Mutating a minibinder against a Streptomyces DUF7691 protein

The target is a DUF7691 domain-containing protein from Streptomyces.

Target sequence: MSHHLEMRTGDLRTVVRLLTAVEPTPEQQRMLGIVRERCEETDARFREDGRDGDLPVRQALDELLAGDFGREADPAYRHAFHALVACHFSDPTDLGWWRRLSWFSQVDDELAGLGVPSELRPSSFLFGGTPVPMPHSGDITPSTGVLPAARAAAVADAYEAVLPRLTGECAQTVGPLAKALRFEAEEWEGVQGLELGQTPDTIFFWCG

Starting binder sequence: SKEEEEKNLRITKKLLQVVVKELALTEEDEAEIWEKVLAKVSDYGGNLDLIYELIKKYRNEVYKRYQ

Backbone model:
């Protein structure tokens, strides 16, 4: 078991506004402090586990904020972006442990065989990369993707319709994902019409 | 029903997360507000507009200590 899949929902614009802020507001400065602390905690955990690389996540955050990258490829940039998302978005929904990327190809193929359109298959939203410019990780993981919250109902509908026909291993993957997306669809529908200060219209996926 | 009550709580929790992050409040602040909301959420029968106003009221009370 090598990789944990999670999803979080939030307003991606809040992250983008912080990344592009020339003069951060007091609220943005407070949030940036929280994000920096989270990056430092990640770096401490990497050191403790013997997983620290050449570029600390805390430094990668500074480079991401500046838009001035010292490396052509490093996973630390994706970890820094994950910290930004984790501090702005919802608590994570646990989608389980995943051994390798080729498993999603197998899931995609089985769903395709049952008539699920390509735009609704997991590969269409799990591996699209980060929604902001940054260097590649250099590896398949950590991987990222996004799905509009407005699309969650359609994806859940498609998966629920075929779930009884999936193989047991594939159903163990698709079932929890379908349930999580059904919950997001209900939450999205439930908040329509409220004048929220942030619109939680983005589902962010992280496999790290 | 129990299913509807569970759904309303999930939506209420999502609203809380949005509202506290608007002012960069901490996880500890969120937990404090959540306890107060839980104590009263059943009084509102799933009326999300009123629940949203309740959440903002408690968030603003907590936010006063940052001012």
């Amino acid at each position: 078991m090598s990789h944990h899949l999670e999803m979080r929902t939030g307003d991606l614009r809040t992250v983008v506004r912080l990344l592009t802020a020339v003069e951060p507001t007091p609220e943005q400065q407070r949030m940036l402090g929280i994000v920096r602390e989270r990056c430092e905690e990640t770096d401490a955990r990497f050191r403790e586990d013997g997983r620290d690389g050449d570029l600390p996540v805390r430094q990668a955050l500074d480079e991401l904020l500046a838009g001035d990258f010292g490396r052509e490829a490093d996973p630390a940039y994706r970890h820094a972006f994950h910290a930004l998302v984790a501090c702005h978005f919802s608590d994570p929904t646990d989608l389980g442990w995943w051994r390798r990327l080729s498993w999603f190809s197998q899931v995609d193929d089985e769903l395709a065989g049952l008539g699920v359109p390509s735009e609704l298959r997991p590969s269409s939203f799990l591996f699209g990369g980060t929604p902001v410019p940054m260097p590649h990780s250099g590896d398949i993981t950590p991987s990222t993707g996004v799905l509009p919250a407005a699309r969650a109902a359609a994806v859940a509908d498609a998966y629920e319709a075929v779930l009884p026909r999936l193989t047991g291993e594939c159903a163990q993957t698709v079932g929890p994902l379908a349930k999580a997306l059904r919950f997001e669809a209900e939450e999205w529908e439930g908040v329509q019409g409220l004048e929220l200060g942030q619109t939680p219209d983005t589902i962010f996926f992280w496999c790290g | 029903s129990k299913e509807e009550e569970e759904k309303n709580l999930r939506i209420t929790k999502k609203l809380l997360q949005v509202v506290v992050k608007e002012l960069a409040l901490t996880e500890e602040d969120e937990a404090e507000i959540w306890e107060k909301v839980l104590a009263k959420v059943s009084d509102y029968g799933g009326n999300l507009d009123l629940i949203y106003e309740l959440i903002k009221k408690y968030r603003n009370e907590v936010y006063k200590r940052y001012q």

The structures here are computed rather than measured, so every effect on binding is a prediction.

Problem: Gln17, in the binder's first helix, rests against target Ser90 and hydrogen bonds to target Asp91. What does Q17N do?

Solution: Predicted affinity falls, and the starting design remains the baseline. The mutant cannot be placed reliably on the target. Asparagine keeps the amide but is a carbon shorter, so it may struggle to reach Asp91.

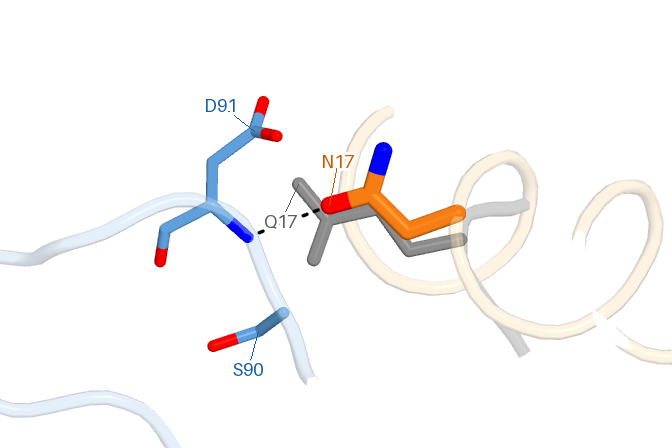
Q17N beside target Ser90 and Asp91, with the old side chain gray, the new one orange and the target's residues blue. Here and below, any dashes link polar atoms that lie close in one sampled model; some don't hold up in repeat predictions, and the text doesn't count them.

Problem: Binder Glu22, also in the first helix, lies against target Gly197 and Gln198 and hydrogen bonds to their backbone. How does E22S fare?

Solution: The modelled interaction gets much weaker, and no trustworthy binding arrangement emerges. Serine can form hydrogen bonds too, but is probably too short to offer them to this target loop.

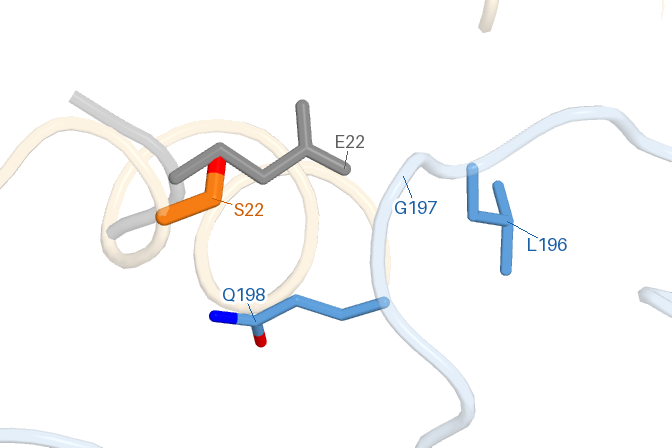
E22S with target Leu196, Gly197 and Gln198.

Problem: Asp49, in the binder's third helix, only grazes target Leu194. What happens when D49K reverses its charge?

Solution: Predicted affinity rises sharply, and this mutant becomes the baseline. Lys49 settles against Leu194, and binder Ile11 gains contact with target Gly190. Lysine's long carbon chain suits a leucine neighbour, and its positive charge probably suits a site rich in glutamates better than aspartate does.

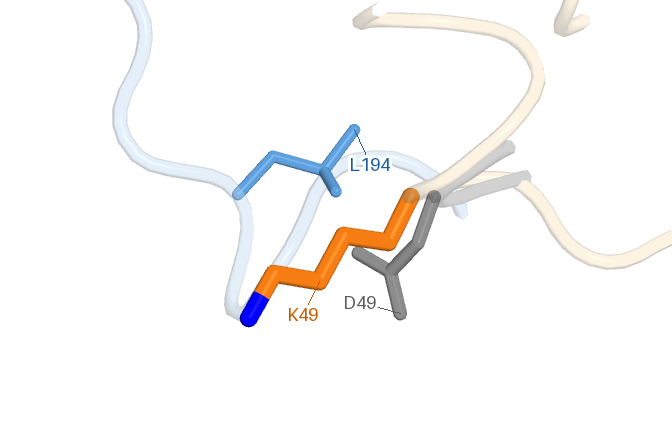
D49K next to target Leu194.

Problem: Binder Lys49 now leans on target Leu194. What comes of putting a small hydrophobic residue there with K49V?

Solution: The mutation is expected to reduce affinity greatly, so Lys49 stays. The mutant's position on the target is uncertain. Valine lacks both the reach and the charge of lysine and is less comfortable in a helix, any of which could matter.

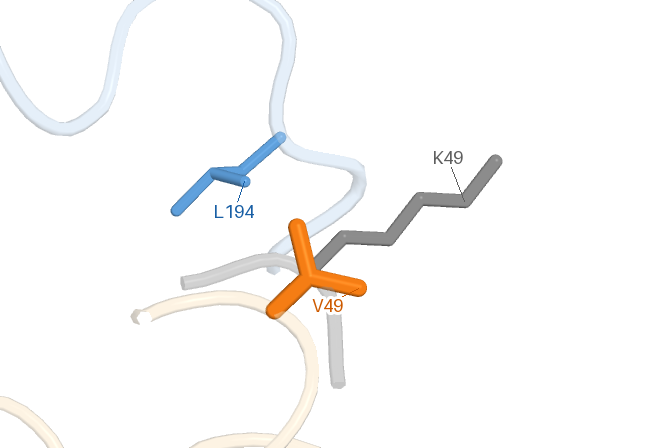
K49V next to target Leu194.

Problem: Ala24, in the loop after the binder's first helix, nestles against target Arg30 and Met31. How does A24D affect binding?

Solution: Predicted affinity drops steeply, with no dependable model of the complex. Although aspartate might seem a natural partner for Arg30, a charged group is probably costly in a close contact with hydrophobic Met31, and target Glu27 could repel it.

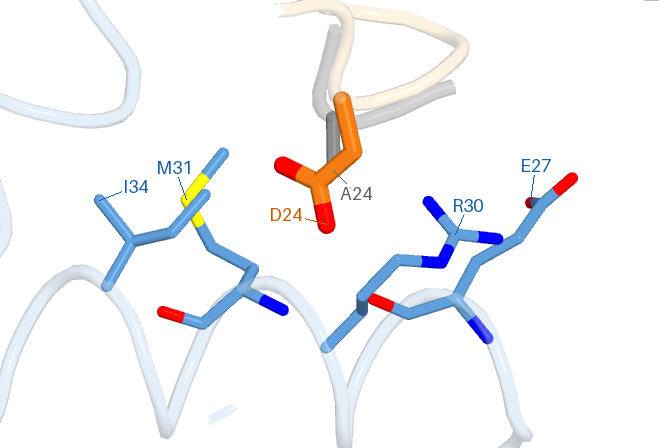
A24D among target Glu27, Arg30, Met31 and Ile34.

Problem: Tyr63, in the binder's third helix, hydrogen bonds to target Glu27. What does the larger ring of Y63W bring?

Solution: The modelled interaction weakens. Trp63 lies against target Arg30 but makes no bond to Glu27, and binder Lys21 loses its hydrogen bond to the backbone of target Phe89. The new packing apparently does not make up for tyrosine's hydroxyl.

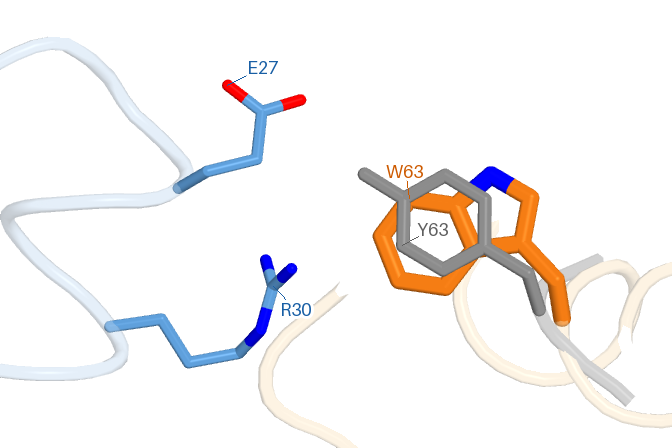
Y63W with target Glu27 and Arg30.

Problem: Lys14, in the binder's first helix, forms salt bridges with target Glu184 and Glu187 and lies along the latter. What is the effect of K14N?

Solution: A large loss of affinity is predicted, and the mutant has no convincing placement. A short, neutral asparagine cannot form salt bridges, which likely leaves this acidic stretch of target helix without an important partner.

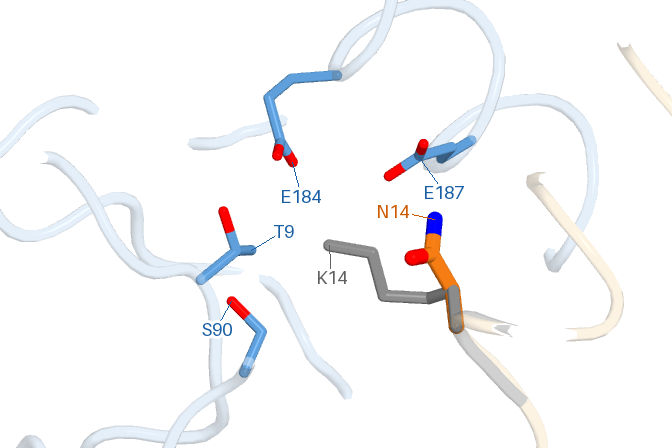
K14N laid onto the baseline's pose, with target Thr9, Ser90, Glu184 and Glu187.

Problem: Binder Ala24 touches target Arg30 and Met31 with only a methyl group for a side chain. What if A24G removes it?

Solution: Predicted affinity falls a long way. Gly24 makes a backbone hydrogen bond to Arg30, and some packing appears elsewhere. However, binder Val18 leaves target Pro200, binder Lys21 loses its bond to target Cys87, and binder Glu22 stops resting on target Gly197. A more flexible loop may let the first helix shift.

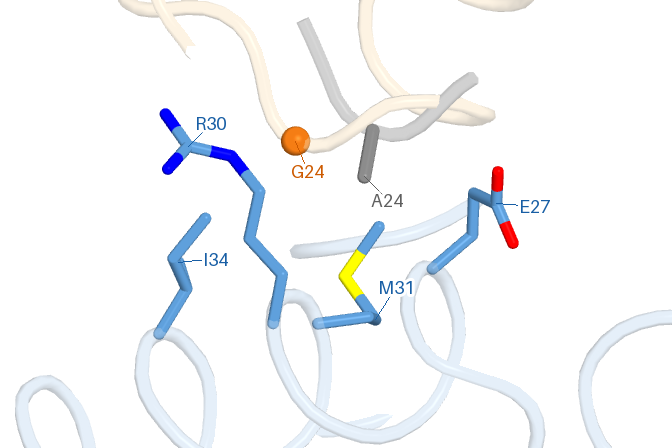
A24G among target Glu27, Arg30, Met31 and Ile34.

Problem: Lys21, in the binder's first helix, hydrogen bonds to the backbone of target Cys87 and Phe89 and presses against His88 and Phe89. How does K21F compare?

Solution: Predicted affinity is essentially unchanged, and the baseline keeps Lys21. Phe21 retains the packing without the hydrogen bonds. Binder Arg10 and Lys14 gain packing with target Glu187 and Pro200, respectively, while target Asp91 loses both its bond to binder Gln17 and its unfavorable closeness to binder Glu30. The gains and losses plausibly cancel.

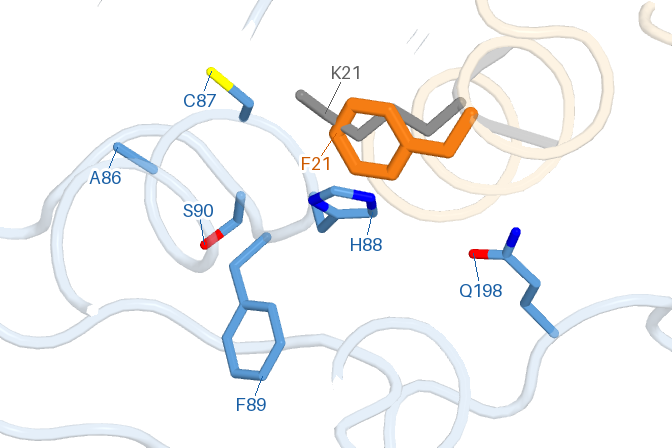
K21F with target Ala86, Cys87, His88, Phe89, Ser90 and Gln198.

Problem: Binder Glu22 both touches and hydrogen bonds to the target loop at Gly197 and Gln198. What does an aromatic ring do there, in E22F?

Solution: This mutation is expected to reduce affinity severely, and it leaves the binding arrangement unresolved. Phenylalanine offers bulk but no polar group. Together with the serine result, this suggests that the loop needs a hydrogen bond acceptor with enough reach.

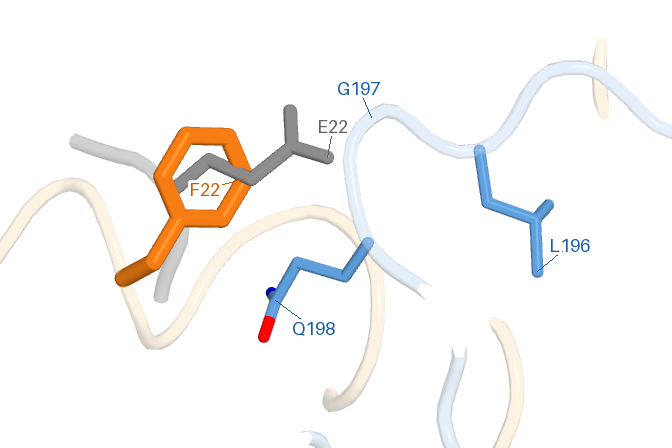
E22F with target Leu196, Gly197 and Gln198.

Problem: Binder Tyr63 bonds to target Glu27 through its hydroxyl. What happens when Y63F leaves just the ring?

Solution: The modelled interaction becomes far weaker. Phe63 only brushes target Glu27 and Arg30, and binder Leu15 loses contact with target Val191. The hydroxyl seems to anchor this part of the binder, and tryptophan may suffer less from lacking it because its larger ring reaches Arg30.

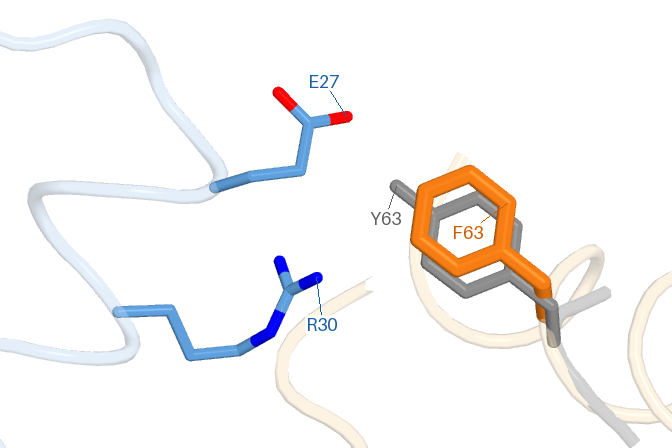
Y63F with target Glu27 and Arg30.

Problem: The binder's own Glu27, in its second helix, has no consistent contact with the target. Does E27K change anything?

Solution: It is expected to enhance affinity, and it joins D49K in the baseline. Lys27 forms a salt bridge with target Asp91, and binder Gln17 gains a hydrogen bond to that residue's backbone. Reversing the charge appears to turn a bystander into a partner for this target loop.

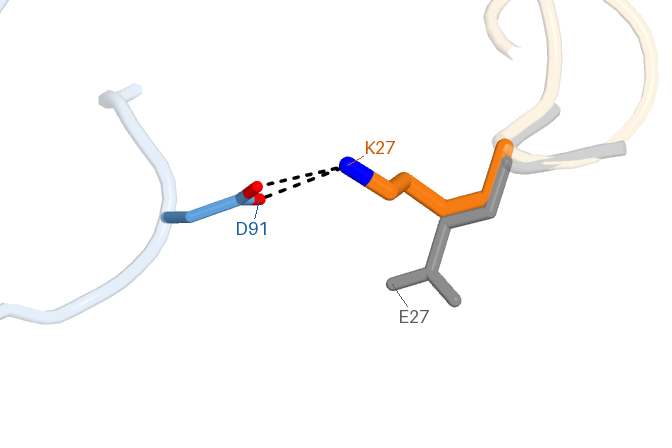
Binder mutation E27K beside target Asp91.

Problem: In this baseline, the binder's loop residue Ala24 sits against target Glu27 and Met31. How does A24G behave in this setting?

Solution: Predicted affinity again falls sharply. Gly24 hardly meets target Arg30 and Met31. Binder Arg10 loses its salt bridge to target Glu187, while binder Ile11 and Leu15 come away from target Gly190 and Val191. Both glycine mutants disturb the first helix's contacts, suggesting that alanine helps hold it in position.

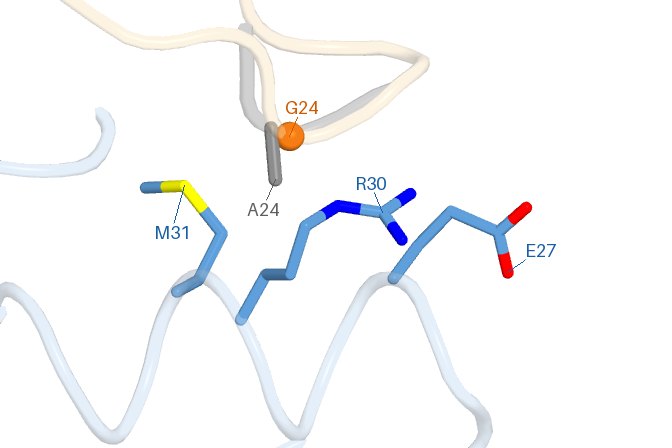
A24G with target Glu27, Arg30 and Met31.

Problem: Ser42, in the binder's second helix, makes no lasting contact with the target. What follows from S42P?

Solution: The modelled interaction gets weaker. Pro42 also stays clear of the target, while binder Lys14 gains contact with target Ser90 and binder Lys21 bonds to the backbone of target Ala86. These contacts do not explain the decline, though proline may strain the helix.

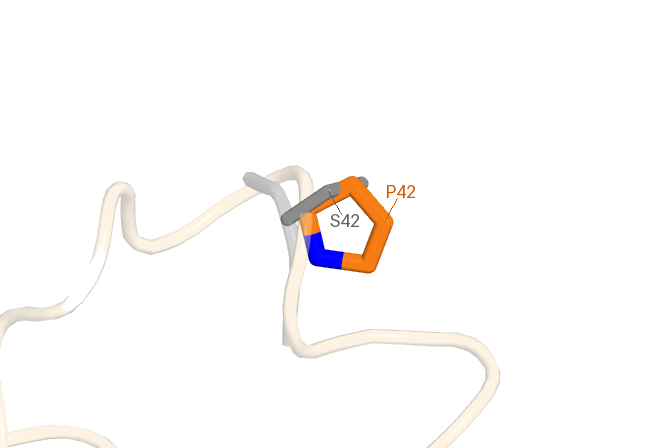
S42P, with no target residue near enough to be drawn.

Problem: Binder Lys14 still pairs with target Glu184 and Glu187. With Lys27 now in the binder, what does K14N do?

Solution: Expected affinity is far lower. Asn14 touches and hydrogen bonds to Glu187, but the position's salt bridges are gone. Binder Arg10 also loses its bridges to target Glu186 and Glu187, and binder Lys7 leaves Glu186, although binder Lys21 gains packing with target Cys87. Lys14 probably supports the whole charged network.

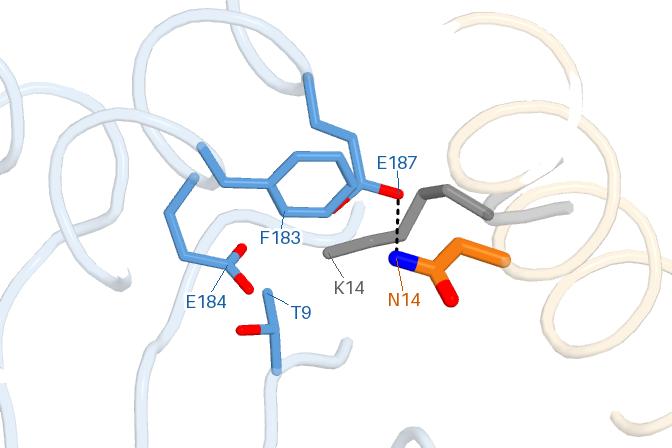
K14N with target Thr9, Phe183, Glu184 and Glu187.

Problem: Leu48, in the binder's third helix, rests on target Gly190. How does the bulkier ring of L48F fare?

Solution: Predicted affinity rises, and the mutation is carried into the baseline. Phe48 only skims target Gly190 and Leu194, while binder Lys21 and Lys49 lose their packing with target Phe89 and Leu194, respectively. The contacts do not account for the gain.

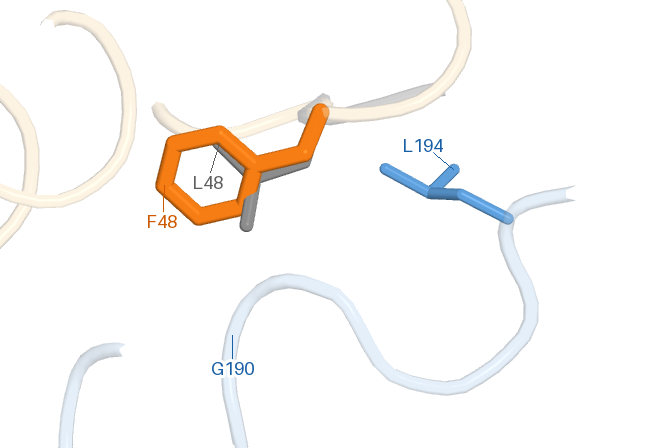
L48F beside target Gly190 and Leu194.

Problem: Lys49, in the binder's third helix, now makes only glancing contact with target Leu194. What is the result of K49Y?

Solution: The modelled interaction is much weaker, so lysine stays. Tyr49 does lie against Leu194, and binder Gln17 and Lys21 gain packing, but binder Arg10, Ile11 and Lys14 lose theirs with target Glu187, Gly190 and Pro200, respectively. Since lysine outperforms aspartate, valine and tyrosine here, positive charge likely matters more than touching Leu194.

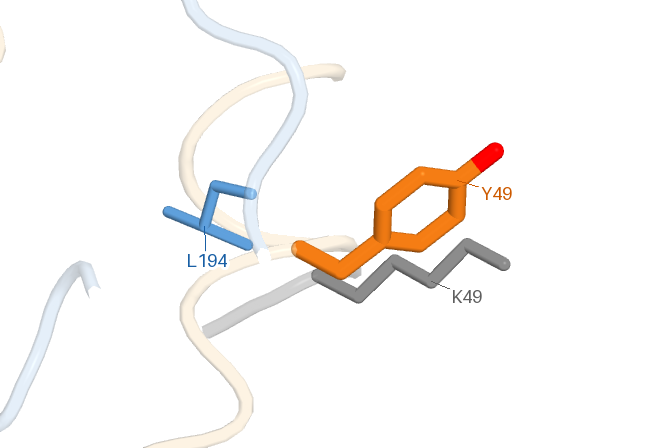
K49Y next to target Leu194.

The best design overall carries E27K, L48F and D49K. Its predicted affinity is far above that of the starting binder, and its interface is modelled with confidence.

Final binder sequence: SKEEEEKNLRITKKLLQVVVKELALTKEDEAEIWEKVLAKVSDYGGNFKLIYELIKKYRNEVYKRYQ

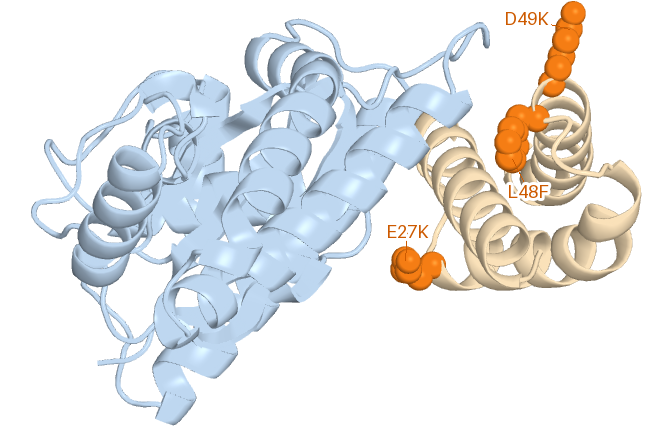
The final complex, with the target pale blue, the binder pale orange and the side chains that differ from the start as orange spheres.

The predictions favor a binder whose first helix carries most of the interface. Arg10 and Lys14 supply long, positive side chains for target Glu184, Glu186 and Glu187, while binder Ile11, Leu15 and Val18 provide hydrophobic packing, though they are not varied here. Binder positions 17 and 22 favor polar groups with reach: glutamine for target Asp91, and glutamate for the backbone of target Gly197 and Gln198. Position 21 accepts either lysine or phenylalanine.

Elsewhere on the binder, the models prefer a small alanine at 24, a tyrosine at 63 for its hydrogen bond to target Glu27, and lysine at 27 and 49, in keeping with a largely acidic site. They also prefer phenylalanine to leucine at 48, for reasons that remain unclear. They argue against shortening the polar side chains at 14, 17 and 22, putting phenylalanine at 22, using glycine or aspartate at 24, placing proline at 42, or giving up the positive charge at 49 or the hydroxyl at 63.